A binder for this site has to cover greasy side chains while accommodating the charges around them. The target is the release factor glutamine methyltransferase N-terminal domain-containing protein of Rhizopus microsporus, and its surface mixes tryptophan and leucine with arginine, histidine and acidic residues.

The target sequence is MNQSRWIQRLLVACDGDYNLASRHLFWLKEKVIEDSRGKRISVRNNPLTSREEKHLEDLIEQRVSDHKPLQYILGRIDNLHFGFFY

The starting design, a 91-residue minibinder, is MEKEIIKKVKKEIRSLIGAVDNSKYKDRDVQIILDAASYYLSELEKKYDAKKMKIALRYLELAEKRVKDKEHKKEIEEKMKVLKKIYKENN

Predicted structure:
């Protein structure tokens, strides 16, 4: 139901690239599930709760409205001790 | 002209994200690093900025060192060479 809306919002940050926006949405959903449930599980078979959808929408707005690069939203750079080129 | 070269490299890097995802050594971190590089390439396509080019090149170097597939490693190196030439020509 909300999938199309989320992709449309992410397209703003993805140069209109639908495949890229879909991939970003997938990674953000994984992040939301991991944060709320303490483990990474399949996004396909595990619909988000209403609370998790609110969290996801917040992350999407961080990317789109706040212009935060995706790698910092996902937090992977800090865990890998990469340089912070922001 | 340089914008078209940067656009081509960006598209090739985005295609490589998919290839890494489908490979035996599916590495989500390599994919995220490549995505970060493509983000800065998209910004450079709009307006060249030497600092953003250095950042894109550093992400590509990191992805190249972490990726295990030798063909993917070679592809990243080739894209880096193209971008380094543009960097030198603008600095």

All structures and binding effects here come from computation, not experiment.

The binder's helix 2 runs along target H24, W27, Q71 and R76. Helix 1 faces target D15, L20 and R23, while helix 3 reaches target Q71 and F85. Every substitution is in the binder, and each mutant is built on and compared with the baseline, the best design so far.

I17R, in helix 1, is predicted to be very harmful to binding. The isoleucine rests against target R23, whereas the mutant has no reliable bound pose. Placing one positive charge beside another is a plausible cause.

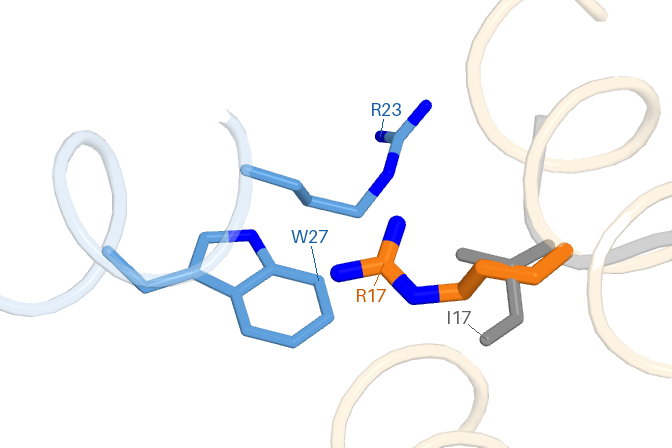
I17R is overlaid on the earlier pose near target R23 and W27, with the old side chain gray, the new one orange and target residues blue. Each close-up shows one of several predicted models, with close polar atoms joined by dashes; the text counts only contacts that most of the models share.

The D29L mutant, changed in helix 2, is expected to be far less able to bind. The aspartate forms a salt bridge with target R76, which leucine cannot do. The model finds no convincing complex, so blaming the lost charge pair is an inference.

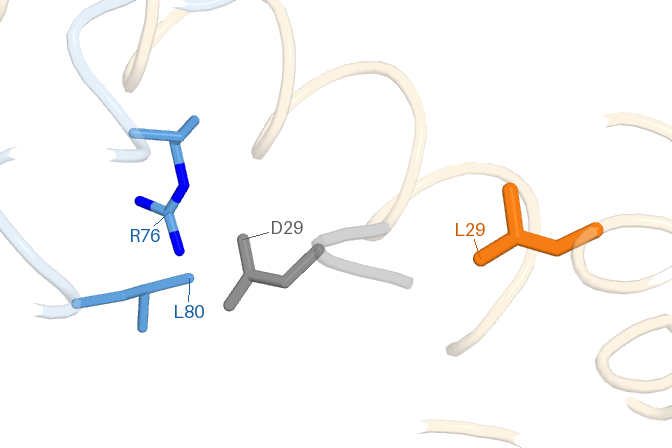
D29L is overlaid on the earlier pose near target R76 and L80.

Calculations indicate that R66K, in helix 3, is roughly neutral toward complex formation. The arginine only grazes target L80, and the lysine makes no lasting contact, so there seems little to lose.

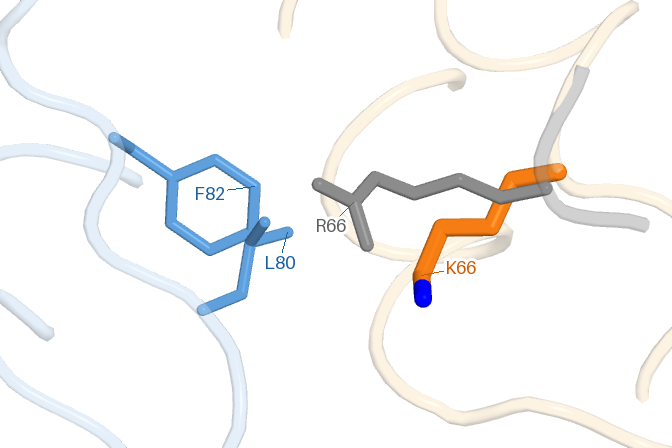
R66K is shown with target L80 and F82.

Together, Q31W, I32W and Y39I greatly weaken the predicted association. In the baseline's helix 2, Q31 hydrogen-bonds to target R23 and lies against W27; I32 nestles among target W27, Q71, L74 and R76; and Y39 covers target R63 and P69. The mutant cannot be placed with confidence. The tryptophans may crowd the interface, but no single substitution can be blamed.

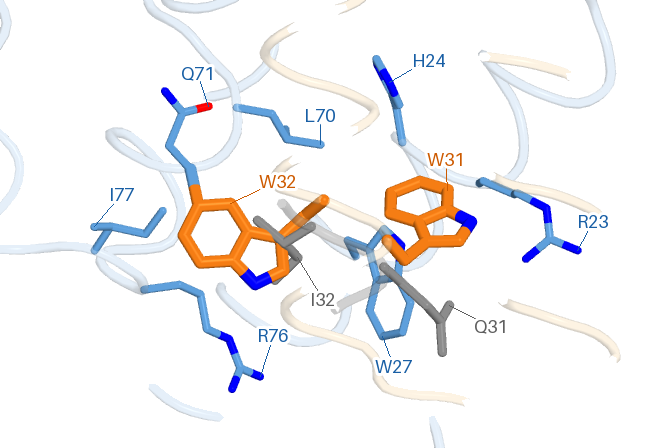
Q31W and I32W are shown with target R23, H24, W27, Q71 and R76 among their neighbors.

Y39F on its own is predicted to benefit binding. Phenylalanine keeps the tyrosine's contacts with target R63 and P69 and adds H67. The ring appears to do the useful work, perhaps settling better without a hydroxyl to accommodate. This mutant becomes the baseline.

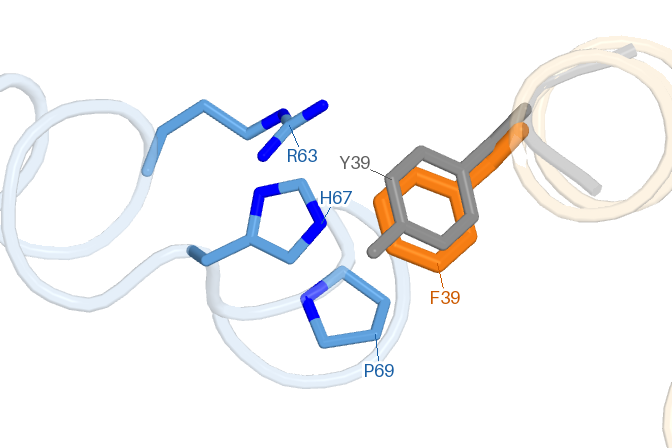
Y39F is shown with target R63, H67 and P69.

The mutant combining R28E, I33A and E43D, all in helix 2, is expected to be better able to bind. Binder R28 pairs with target E30 but sits near positive R40. Glutamate reverses this arrangement: it tolerates being near target E30, forms salt bridges with R40 and R76, and both touches and hydrogen-bonds to W27.

Binder A33 brushes target I77, where isoleucine had no steady contact, and D43 preserves the hydrogen bond to target H67. Binder Q31 loses its hydrogen bond to target R23, and binder R58 leaves target F85. The charge reversal is an attractive explanation, although its effect is not isolated. All three substitutions enter the baseline.

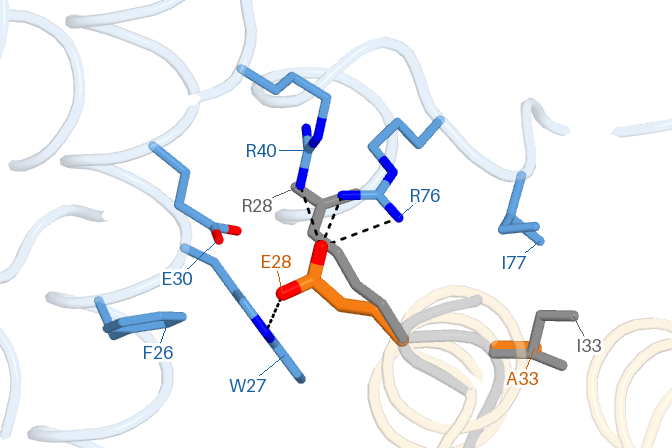
R28E and I33A are shown with target F26, W27, E30, R40, R76 and I77.

Calculations indicate that D29N disfavors complex formation. Aspartate pairs with target R76 and touches I77, while asparagine, similar in shape but neutral, holds neither contact. Binder E45 also ends up near the like charge of target D15. Taken with D29L, this suggests that the negative charge at position 29 matters.

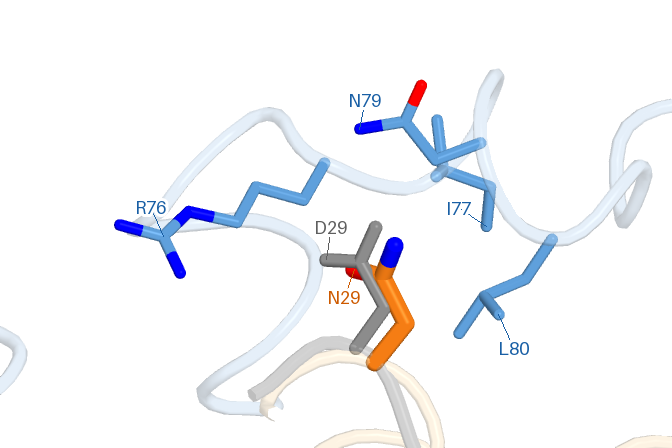
D29N is shown with target R76, I77, N79 and L80.

Relative to the baseline, F39H leaves the predicted association about the same. Histidine still lies against target H67 and P69, and it exchanges packing on R63 for a hydrogen bond. A compact polar ring can apparently serve here too, but F39 stays.

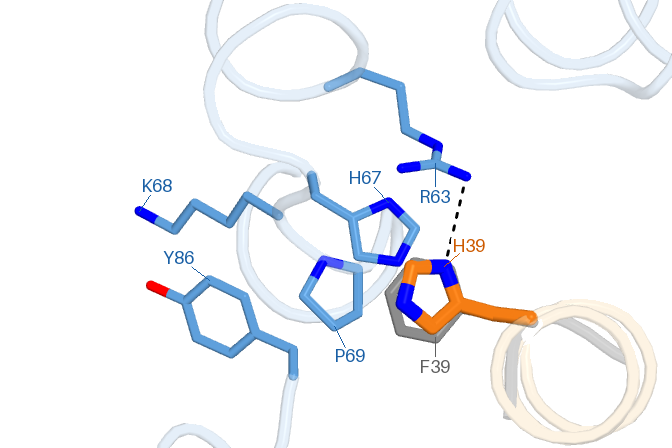
F39H is shown with target R63, H67, K68, P69 and Y86.

R14L, in helix 1, is predicted to harm binding. Leucine keeps the arginine's contact with target L20 but gives up the salt bridge to D15, and binder L62 loses touch with target L80. The shorter side chain seems to offer nothing in return for what it removes.

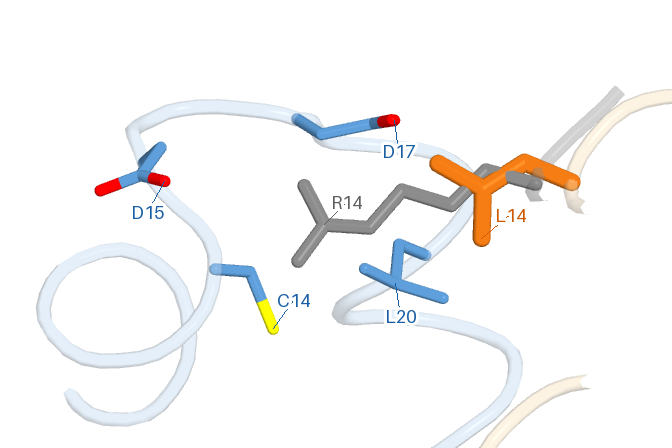
R14L is shown with target C14, D15, D17 and L20.

The mutant carrying A36S, D43Y and K84Y is expected to be much less able to bind. Beforehand, binder A36 sits against target Q71, binder D43 hydrogen-bonds to target H67, and K84 in helix 4 has no stable contact. Afterward, no dependable pose emerges. Either helix 2 substitution could disturb the interface, but the three effects cannot be separated.

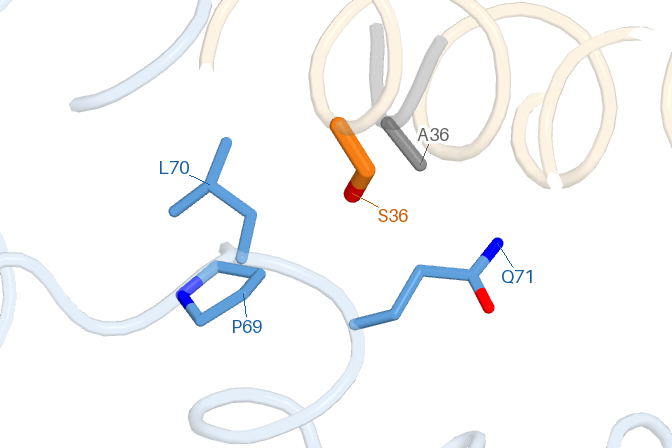
A36S is shown with target P69, L70 and Q71.

Calculations indicate that I55L, in helix 3, is essentially neutral. In the current baseline the isoleucine has no persistent contact, and leucine only skims target F85. Exchanging isomers at this fringe apparently matters little, and I55 is kept.

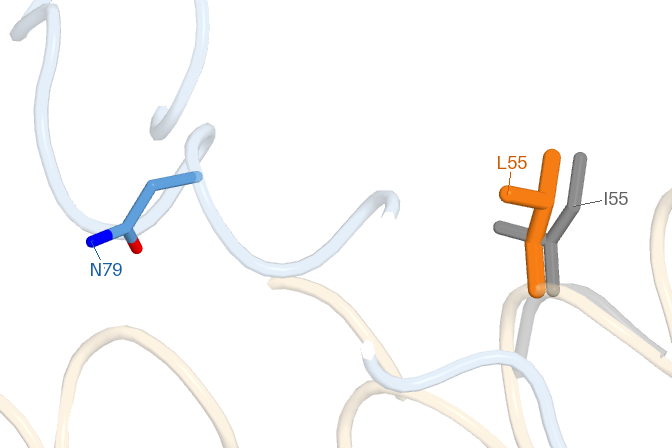
I55L is shown with target N79.

F39W greatly weakens the modelled association. Tryptophan retains the contacts with target R63, H67 and P69, reaches A13, and hydrogen-bonds to the backbone of H67. Elsewhere, binder D35 gains a salt bridge to target R63 but stops packing against H24 and W27, and binder E28 also loses its packing on target W27. The larger ring may shift helix 2 out of its seat, a reminder that local gains can cost contacts farther away.

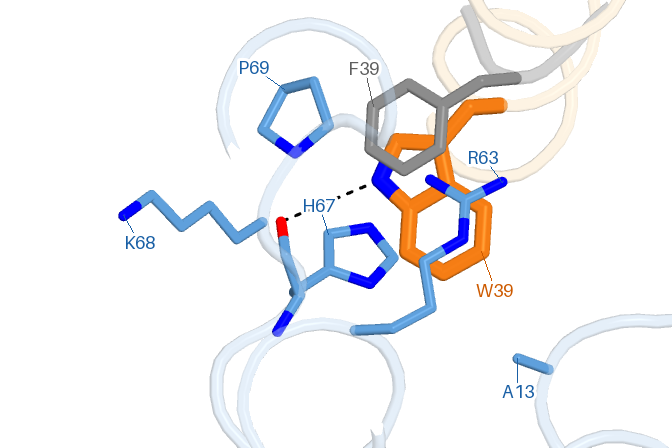
F39W is shown with target A13, R63, H67, K68 and P69.

A36G, in helix 2, is predicted to be detrimental to binding. Alanine's methyl group rests on target Q71, which glycine hardly reaches. Binder D35 and the I32 backbone gain hydrogen bonds to target Q71, and binder S42 gains one to target D15, while binder Y59 loses its bond to target Q71. The new bonds may not repay the lost fit, and glycine also tends to destabilize helices.

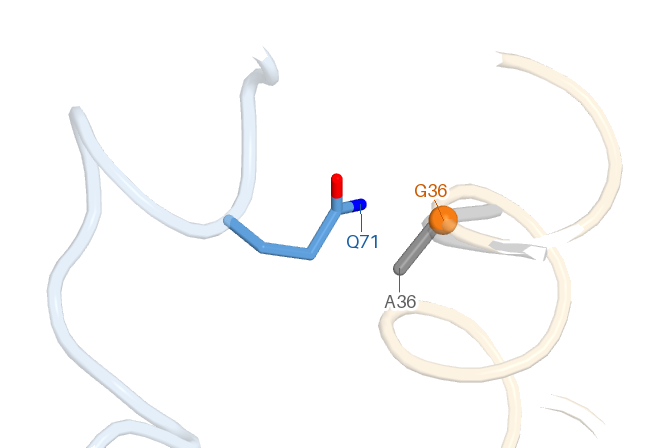
A36G is shown with target Q71.

The L62I mutant, changed in helix 3, is expected to bind about as well as the baseline. Its contact moves from target L80 to I77, apparently an even trade between hydrophobic partners. L62 is retained.

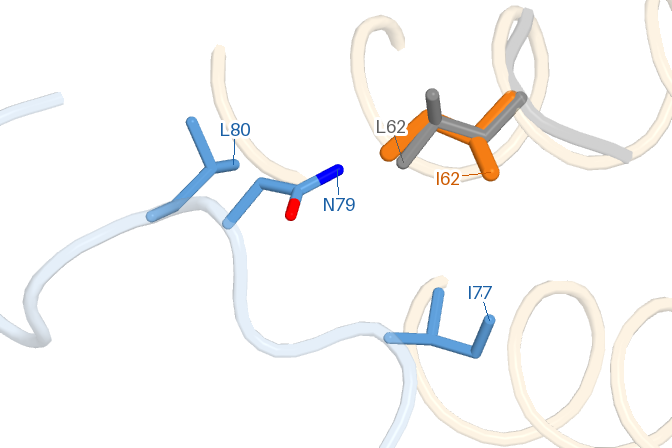
L62I is shown with target I77, N79 and L80.

Calculations indicate that K54E, H72M and Y87L together are about neutral toward complex formation. Position 54 is in helix 3 and the others are in helix 4. None engages the target steadily before or after, which fits the outcome, and none is carried forward.

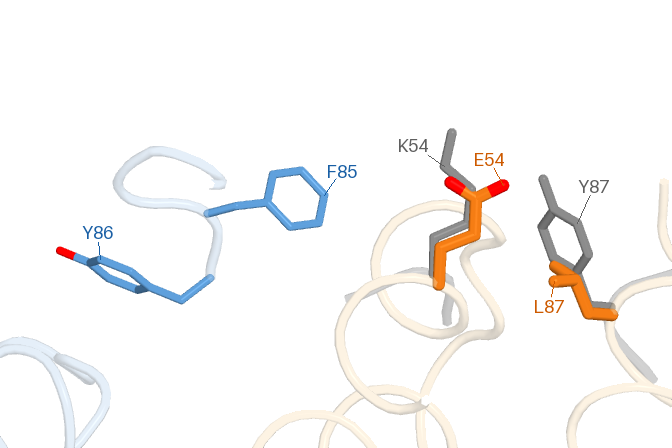
K54E and Y87L are shown with target F85 and Y86.

R14Y strengthens the predicted association. Tyrosine gives up the arginine's salt bridge but spreads over target C14, D15 and D17 as well as L20. Binder K11 now pairs with target D15, binder I17 meets target L20, and binder Y59 reaches target L80, although binder D21 loses its packing against target R23. Leucine also removed the charge and fared worse, so the broad ring and the replacement salt bridge plausibly make the difference. This substitution is kept.

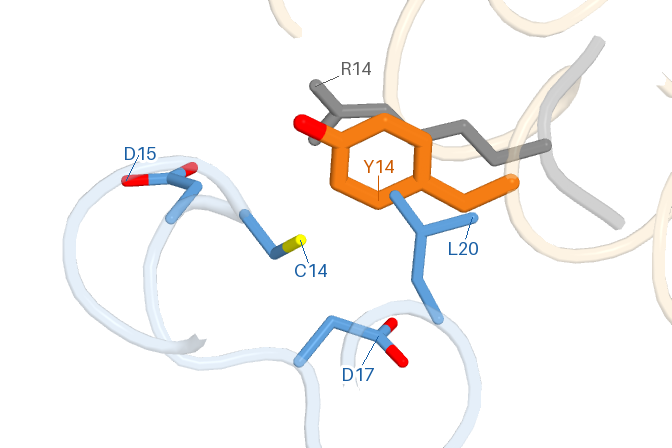
R14Y is shown with target C14, D15, D17 and L20.

The best design overall carries R14Y, R28E, I33A, Y39F and E43D. It has a confidently modelled interface and is predicted to bind far better than the starting design.

Its sequence is MEKEIIKKVKKEIYSLIGAVDNSKYKDEDVQIALDAASFYLSDLEKKYDAKKMKIALRYLELAEKRVKDKEHKKEIEEKMKVLKKIYKENN

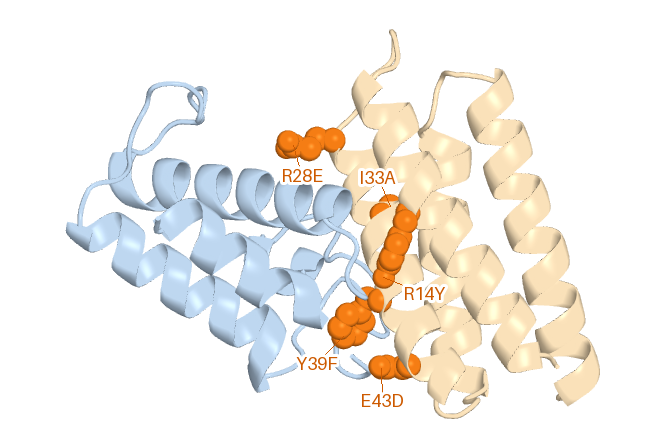
The final complex has the target in pale blue, the binder in pale orange and the side chains that differ from the start as orange spheres.

The predictions favor a binder anchored by helix 2, with acidic side chains facing target R40 and R76. The evidence is direct for binder D29, whereas E28 was tested only in combination. In the middle of that helix, the favored design sets I32 and D35 against target W27 and a small alanine at position 36 against target Q71. Position 39 suits a compact ring, phenylalanine or histidine, beside target R63, H67 and P69.

On the flanks, the models favor tyrosine at binder position 14 across the target's C14 to L20 patch, with binder K10 and K11 pairing with target D15. Binder Y59 hydrogen-bonds to target Q71, while positions 55, 62 and 66 tolerate conservative exchanges. The predictions argue against arginine at binder position 17, leucine at 14, a neutral residue at 29, glycine at 36 and tryptophan at 39.